Biochemist: The target is the PB1 domain of mouse neutrophil cytosol factor 4: TNWLRCYFYEDTGKTIKDIAVEEDLSSTPLFKDLLALMRREFQREDIALSYQDAEGDLVRLLSDEDVGLMVKQARGLPSQKRLFPWKLHVTQK

The starting minibinder is: PSEEEMVKFFMNEVLENKNDKDKVQELGHDFLRYFGISSDVMNDMLKEKKESGDIEKALDILRKEVKMKILLKLLELFMRVMMKIYFN

Predicted complex (target, then binder):
Amino acid sequence: TNWLRCYFYEDTGKTIKDIAVEEDLSSTPLFKDLLALMRREFQREDIALSYQDAEGDLVRLLSDEDVGLMVKQARGLPSQKRLFPWKLHVTQK
Amino acid sequence: PSEEEMVKFFMNEVLENKNDKDKVQELGHDFLRYFGISSDVMNDMLKEKKESGDIEKALDILRKEVKMKILLKLLELFMRVMMKIYFN
């Protein structure tokens, strides 16, 4: 099982939600499908998605190309005994 | 690895990262996920400890989720240390 780790930013602080994703999502999803999933999981339409690049900066996800870069970076991480999650930062617009 | 060995592993990870509260929170989520317990339980325990200051009220949330008494004792051991470090 692959895991998507979502960091959701609220006034009270950052919360974490781990979402199990099926193996077919281990390929590169379309941006619209990823956004729809996040809107459903957080029950909000007005969200922005970002990932953290290799320099530690948050980069907005706005297109399928952006999602591809996020997935490519995640696949470059070494295998570990711990579960490997994709990391997604979720903010309100 | 056995359940006891995994609890020890996560305990050591928390202690090695005690000065990084973001990492301690992530280790707490990793720990409960390893044992099949949802992020909602972790988030609820952290919220309860923050609001009430009462670790026993936070642990009551975990006690409602875990049926096996032996496993629960191991999980409580970790959660006490993790929350003490996280909120210190």

Structural biologist: Every structure and effect on binding here is a computed estimate, not a measurement.

Biochemist: The first step makes H29L and D30Q in the binder's helix 2, where H29 rests against target I16 and D30 forms a salt bridge with target R5. Is that predicted to be favourable for binding?

Structural biologist: No, highly unfavourable, so the starting design remains the parent. The binder can no longer be placed reliably on the target. Losing the ring, the negative charge or both may be responsible.

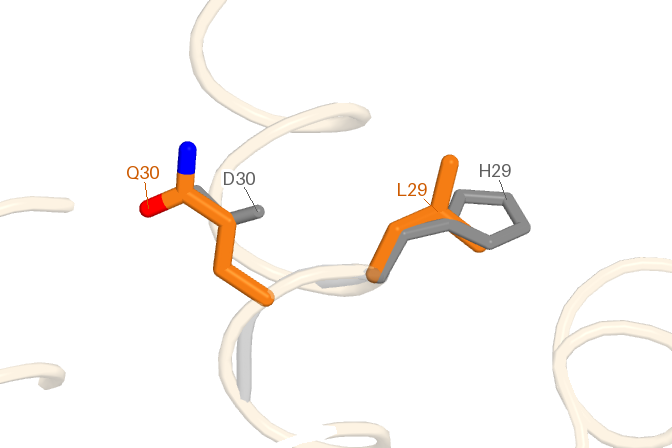
H29L and D30Q, with the old binder laid onto the new pose, old side chains gray and new ones orange; target residues, blue when shown, are too distant to draw. Throughout, dashed lines are the polar contacts of just the one model drawn; a bond that most other predictions lack is treated as absent in the text.

Biochemist: Q25M replaces another binder residue lying against target I16, and comes with D30Q, which again removes a partner of target R5. Does the pair sacrifice predicted binding strength?

Structural biologist: Yes, a great deal, and it is dropped. No dependable arrangement emerges. D30Q is common to both steps, which casts suspicion on the lost charge without isolating it.

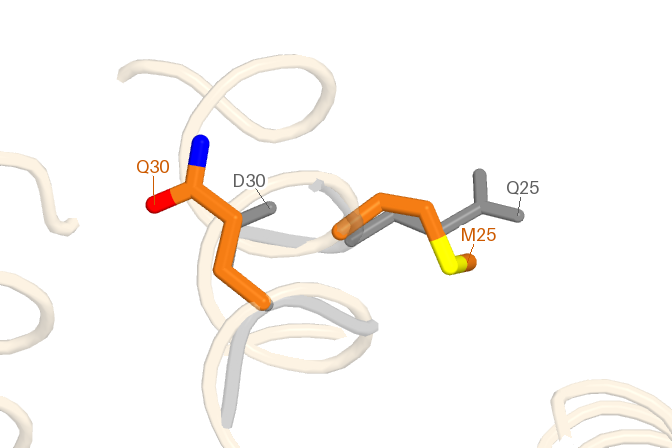
Q25M and D30Q, with the old binder laid onto the new pose.

Biochemist: M68D changes a binder loop residue with no consistent target contact. Does predicted binding go up, down or stay flat?

Structural biologist: Up slightly, and this becomes the parent. D68 makes no consistent contact either, so the interface offers no explanation. Aspartate may simply suit the loop better.

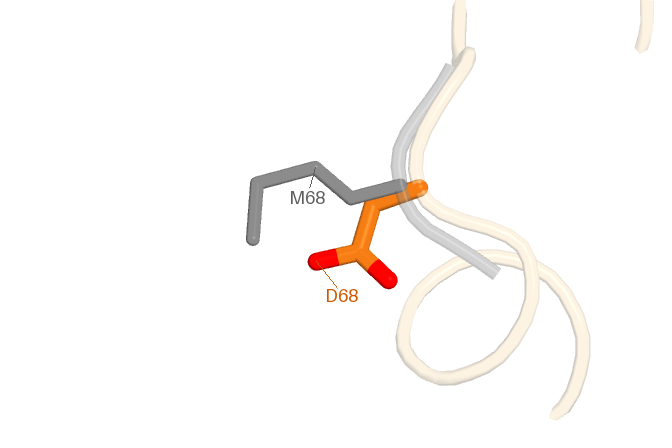
A close-up of the binder's M68D mutation.

Biochemist: Next come N12K, Q25D and Y86K. In the parent, Q25 touches target I16 and hydrogen bonds to the backbone of target K14, while N12 in helix 1 and Y86 in helix 5 have no regular target partner. Is the predicted change favourable?

Structural biologist: Yes, favourable, and all three are carried forward. Binder D25 still touches target I16 but lacks the hydrogen bond. A negative charge may suit the neighbourhood of target K14, though no single mutation can take the credit.

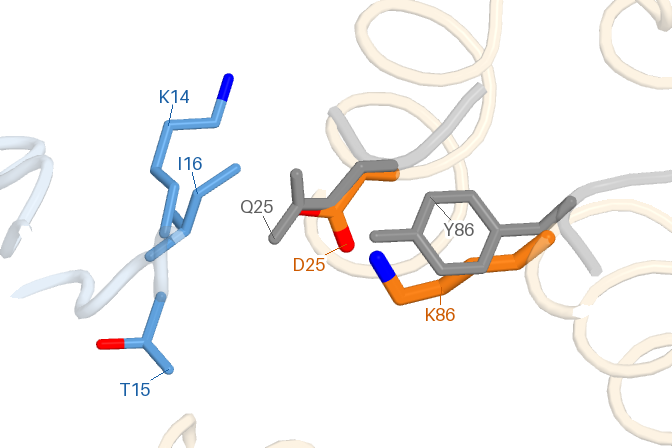
Q25D and Y86K, with target K14, T15 and I16.

Biochemist: K49Y alters a position in binder helix 3 that has no lasting hold on the target. Does it sacrifice predicted strength?

Structural biologist: No, strength is about preserved, and the parent stays. The tyrosine finds no target partner. Neighbouring binder K50 loses its hydrogen bond to the backbone of target T12, which suggests that this bond contributes little.

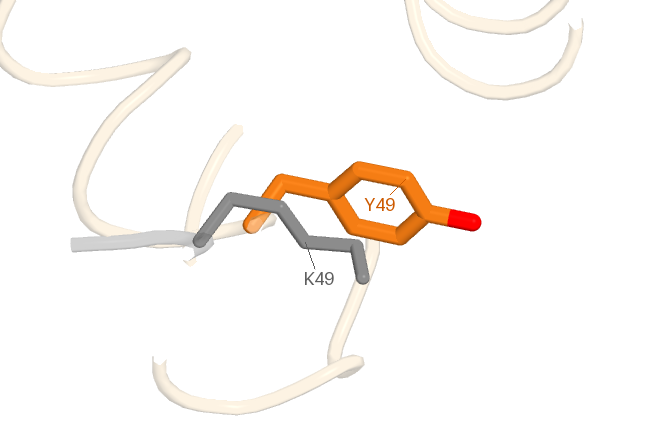
A close-up of the binder's K49Y mutation.

Biochemist: E4Y, S38D and K84P fall in the binder's helix 1, a loop and helix 5. None of the old residues consistently meets the target. Is modelled binding up, down or flat?

Structural biologist: Down, so they are discarded. The new residues also lack regular contacts. Binder H29 gains a hydrogen bond to the backbone of target I16, while binder S39 stops leaning on target K17. Proline may disturb helix 5, but the three effects cannot be separated.

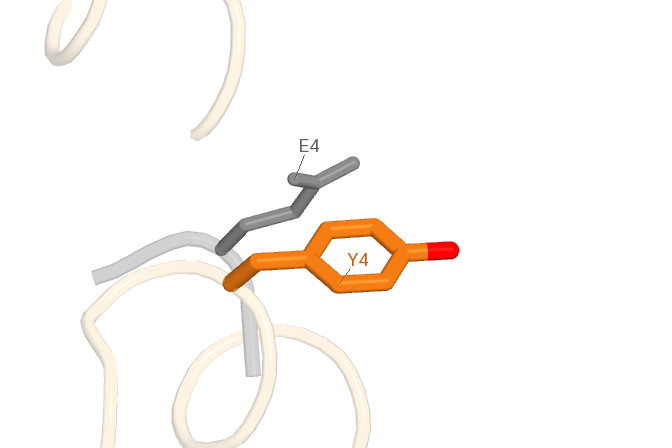
A close-up of the binder's E4Y mutation.

Biochemist: D25V, H29I and N43W all surround target I16: binder D25 and H29 press against it, and N43, in helix 3, hydrogen bonds to its backbone. Is this expected to favour binding?

Structural biologist: No, it is very unfavourable, and the parent stands. No trustworthy binding mode is found. Although target I16 is hydrophobic, ringing it with greasy side chains may crowd the site and deprive its backbone of a polar partner.

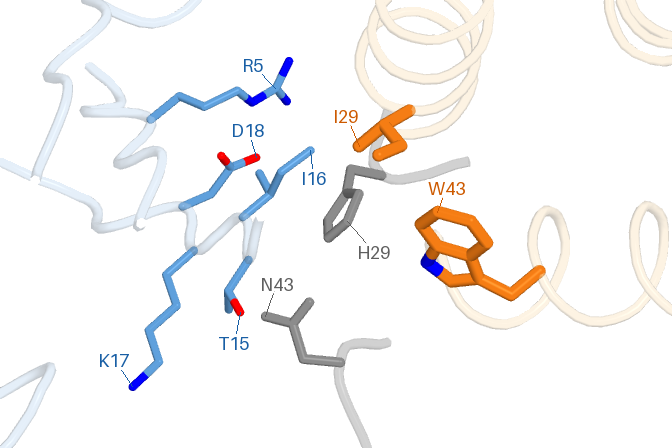
H29I and N43W, with target R5, T15, I16, K17 and D18.

Biochemist: Now take R33L and S39N. Binder R33 lies against target W3, D18 and F84, forming a salt bridge with D18 despite the nearby positive charge of target R5. Binder S39 touches target K17 and hydrogen bonds to the backbone of target D18. Is predicted strength sacrificed?

Structural biologist: Yes, heavily, and neither is kept. The binder's placement becomes uncertain. Leucine cannot form the salt bridge, and asparagine may be too large for serine's spot beside the target strand. Either could account for it.

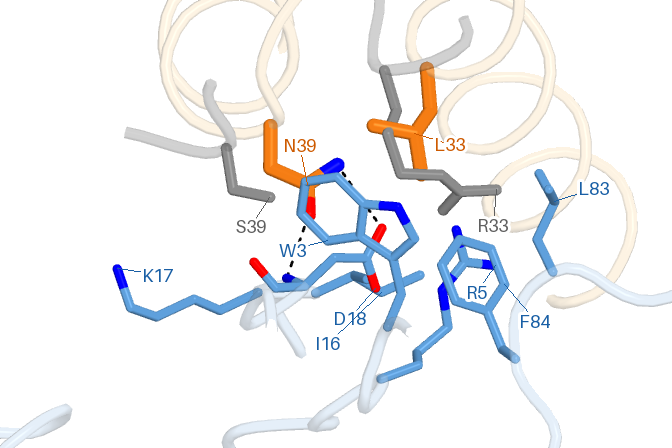
R33L and S39N, with target residues including W3, K17, D18 and F84.

Biochemist: K69E reverses a charge in binder helix 5, at a position without a stable target contact. Up, down or flat for predicted binding?

Structural biologist: Flat, so the parent is unchanged. E69 does not engage the target either. Binder F10 now touches target L83, and binder R33 reaches the backbone of that leucine and target P85, but these additions bring no evident benefit.

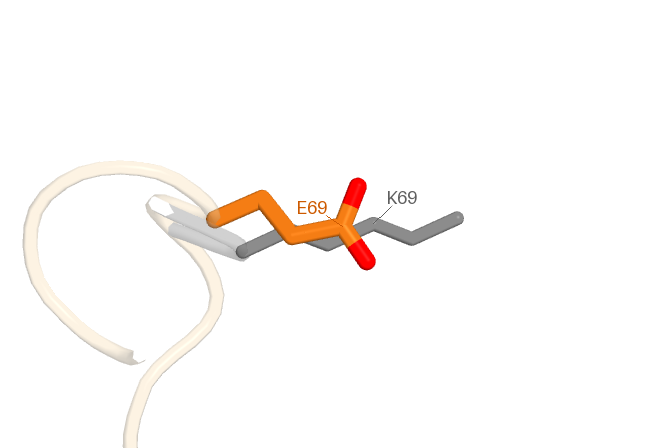
A close-up of the binder's K69E mutation.

Biochemist: N43V, on its own, replaces the binder amide that hydrogen bonds to the backbone of target I16. Is that favourable in the predictions?

Structural biologist: No, strongly unfavourable, and it is set aside. Valine only grazes target I16, and its side chain cannot hydrogen bond. Binder D22 also loses its salt bridge with target K14, binder S39 its contact with target K17, and binder K50 its bond to target T12. I infer that N43 holds the binder in register along the target strand.

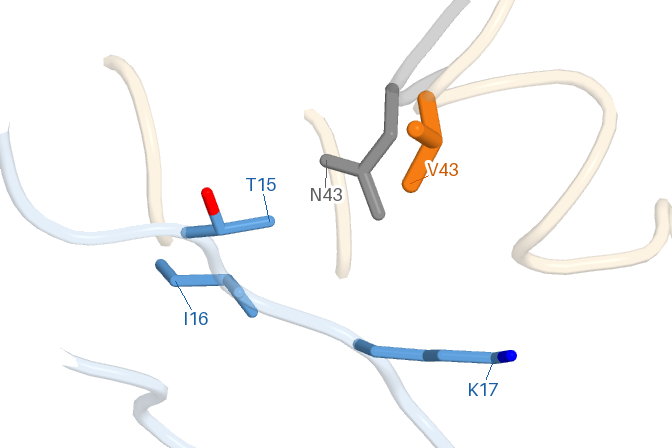
N43V, with target T15, I16 and K17.

Biochemist: H29Q and R33N change the binder histidine beside target I16 and the arginine that meets target W3, D18 and F84. Do they sacrifice modelled strength?

Structural biologist: Yes, severely, so the parent is retained. There is no convincing docked arrangement. Staying polar is apparently not enough: asparagine lacks arginine's reach and charge, and glutamine lacks histidine's ring.

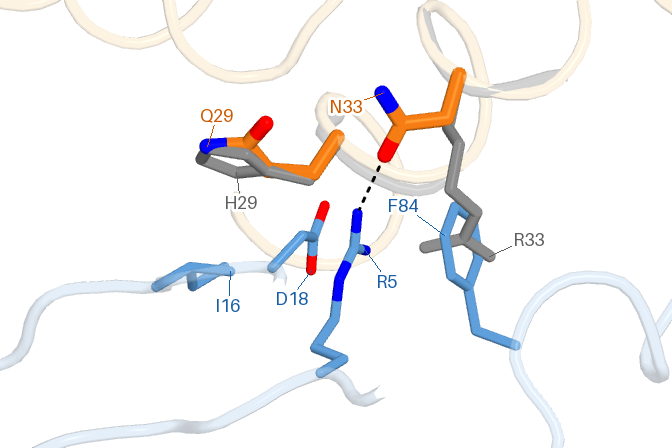
R33N and H29Q, with the old binder laid onto the new pose and target R5, I16, D18 and F84.

Biochemist: Consider H29F, D30Q and K50Y. The old binder residues contact target I16, R5 and the T12 backbone, respectively. Is expected binding up, down or flat?

Structural biologist: Far down, and none is adopted. The complex is too uncertain to read contacts from. Every step containing D30Q has fared badly, consistent with a need for an acid near target R5, but it has always had company.

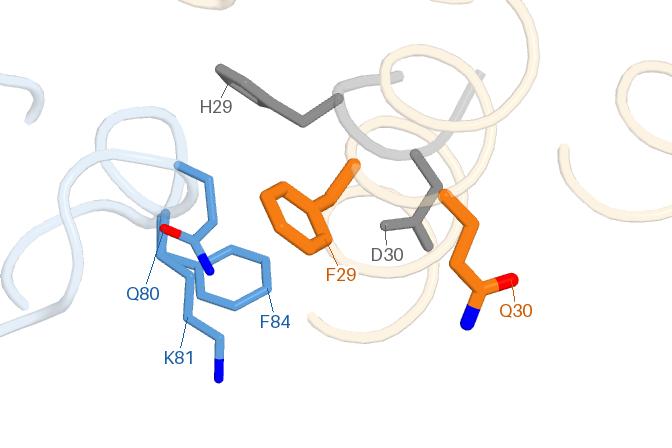
H29F and D30Q, with the old binder laid onto the new pose and target Q80, K81 and F84.

Biochemist: R33D alone reverses the charge of the binder residue that pairs with target D18, covers target W3 and F84, and sits near target R5. Is this a favourable change for predicted binding?

Structural biologist: No, it is very unfavourable, and R33 stays. The binder finds no reliable position. Aspartate might attract target R5, but it probably repels target D18 and is too short to cover the aromatic rings. Losing arginine's length and charge would also fit the leucine and asparagine results.

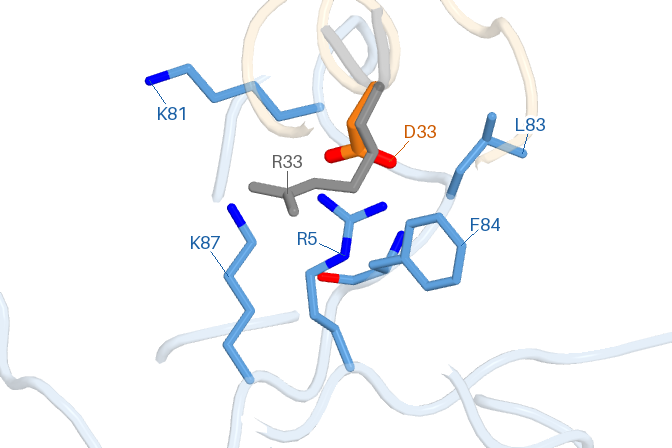
R33D, with the old binder laid onto the new pose and target R5, K81, L83, F84 and K87.

Biochemist: E26D comes with H29Y. Binder E26 forms a salt bridge with target R5 and both touches and hydrogen bonds to target Y7, while binder H29 rests on target I16. Does this sacrifice predicted strength?

Structural biologist: Probably yes, so the parent stays. D26 and Y29 keep those contacts, and binder D25 gains a salt bridge with target K14, although binder K50 loses its bond to target T12. The contacts do not clearly explain a decline.

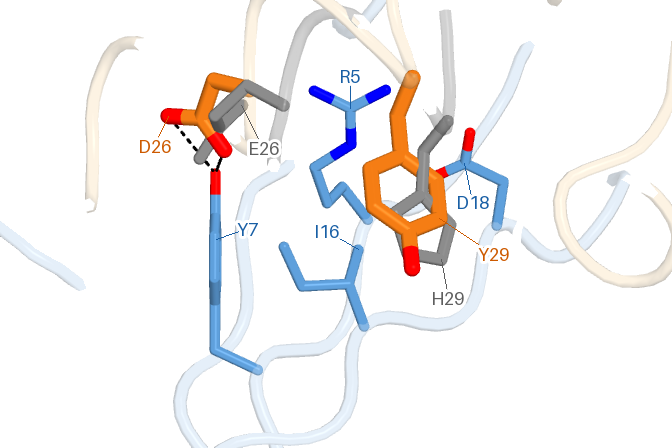
E26D and H29Y, with target R5, Y7, I16 and D18.

Biochemist: F9E, in binder helix 1, is combined with K69E. Neither old residue has a persistent target contact. Does computed binding go up, down or stay flat?

Structural biologist: Up, and this is the new parent. Neither glutamate steadily touches the target, so the effect looks indirect. K69E alone was neutral, which points to F9E or the combination. Extra negative charge may complement the target's R5, K14 and K17.

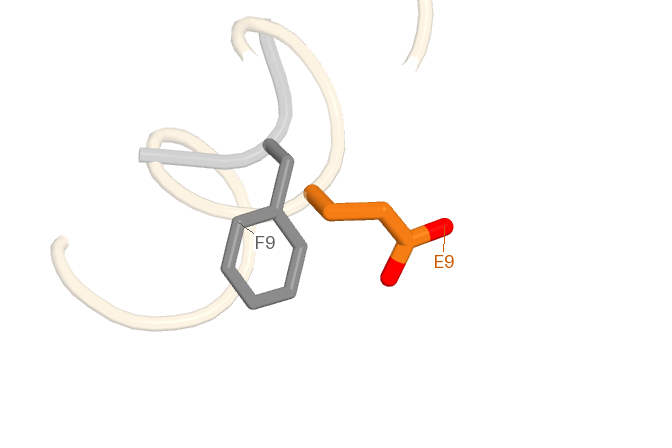
A close-up of the binder's F9E mutation.

Biochemist: D25V and E26D alter adjacent binder acids. Both touch target I16 in this parent, and E26 also engages target R5 and Y7. Is the pair predicted to be favourable?

Structural biologist: No, highly unfavourable, and it is dropped. V25 only brushes target I16. D26 keeps target R5 and Y7, even adding a backbone hydrogen bond with R5, but leaves I16. Target K17 loses its contact with binder S39 and its salt bridge with binder D40. New contacts with target R82 and L83 suggest that the binder shifts to a poorer fit.

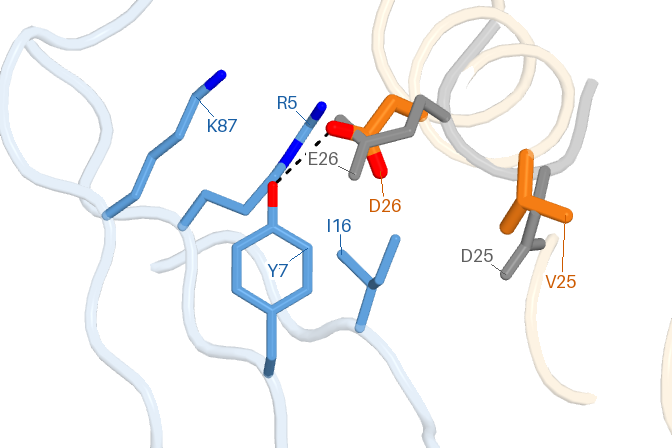
E26D and D25V, with target R5, Y7, I16 and K87.

Biochemist: Which design is best overall?

Structural biologist: The one carrying F9E, N12K, Q25D, M68D, K69E and Y86K. It is predicted to bind far better than the start, with moderate confidence in its interface. Its sequence is: PSEEEMVKEFMKEVLENKNDKDKVDELGHDFLRYFGISSDVMNDMLKEKKESGDIEKALDILRKEVKDEILLKLLELFMRVMMKIKFN

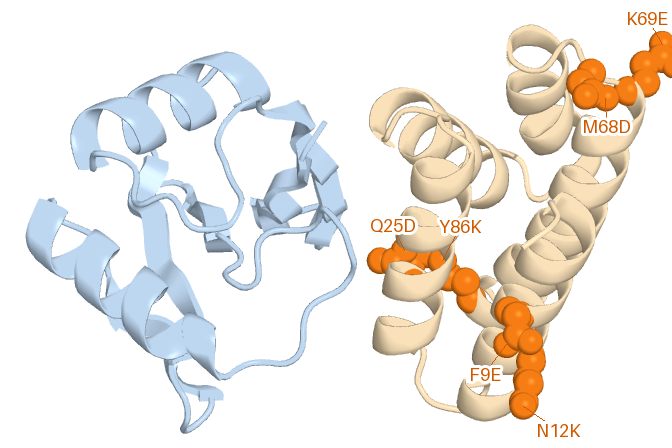
The whole final complex, with the target pale blue, the binder pale orange and side chains that differ from the start as orange spheres.

Biochemist: What does this target want from a binder?

Structural biologist: The predictions favour a largely polar face on binder helices 2 and 3, laid along the target strand from K14 to D18. The clearest requirements are binder N43, an amide that bonds to the backbone of target I16, and binder R33, a long positive side chain that pairs with target D18 and lies against target W3.

With less direct evidence, they favour acids at binder 22, 26, 30 and 40, facing target K14, R5 and K17, with glutamate at 26 also meeting target Y7. Binder D25 and H29 sit against target I16, and a small binder S39 bonds to the backbone of target D18.

They disfavour replacing these polar residues with hydrophobic ones, shortening R33 or reversing its charge, and possibly neutralising D30 or putting proline in a helix. The improving steps all introduce charged residues, mostly outside the interface, so the predictions favour preserving this polar network while adjusting the rest of the binder.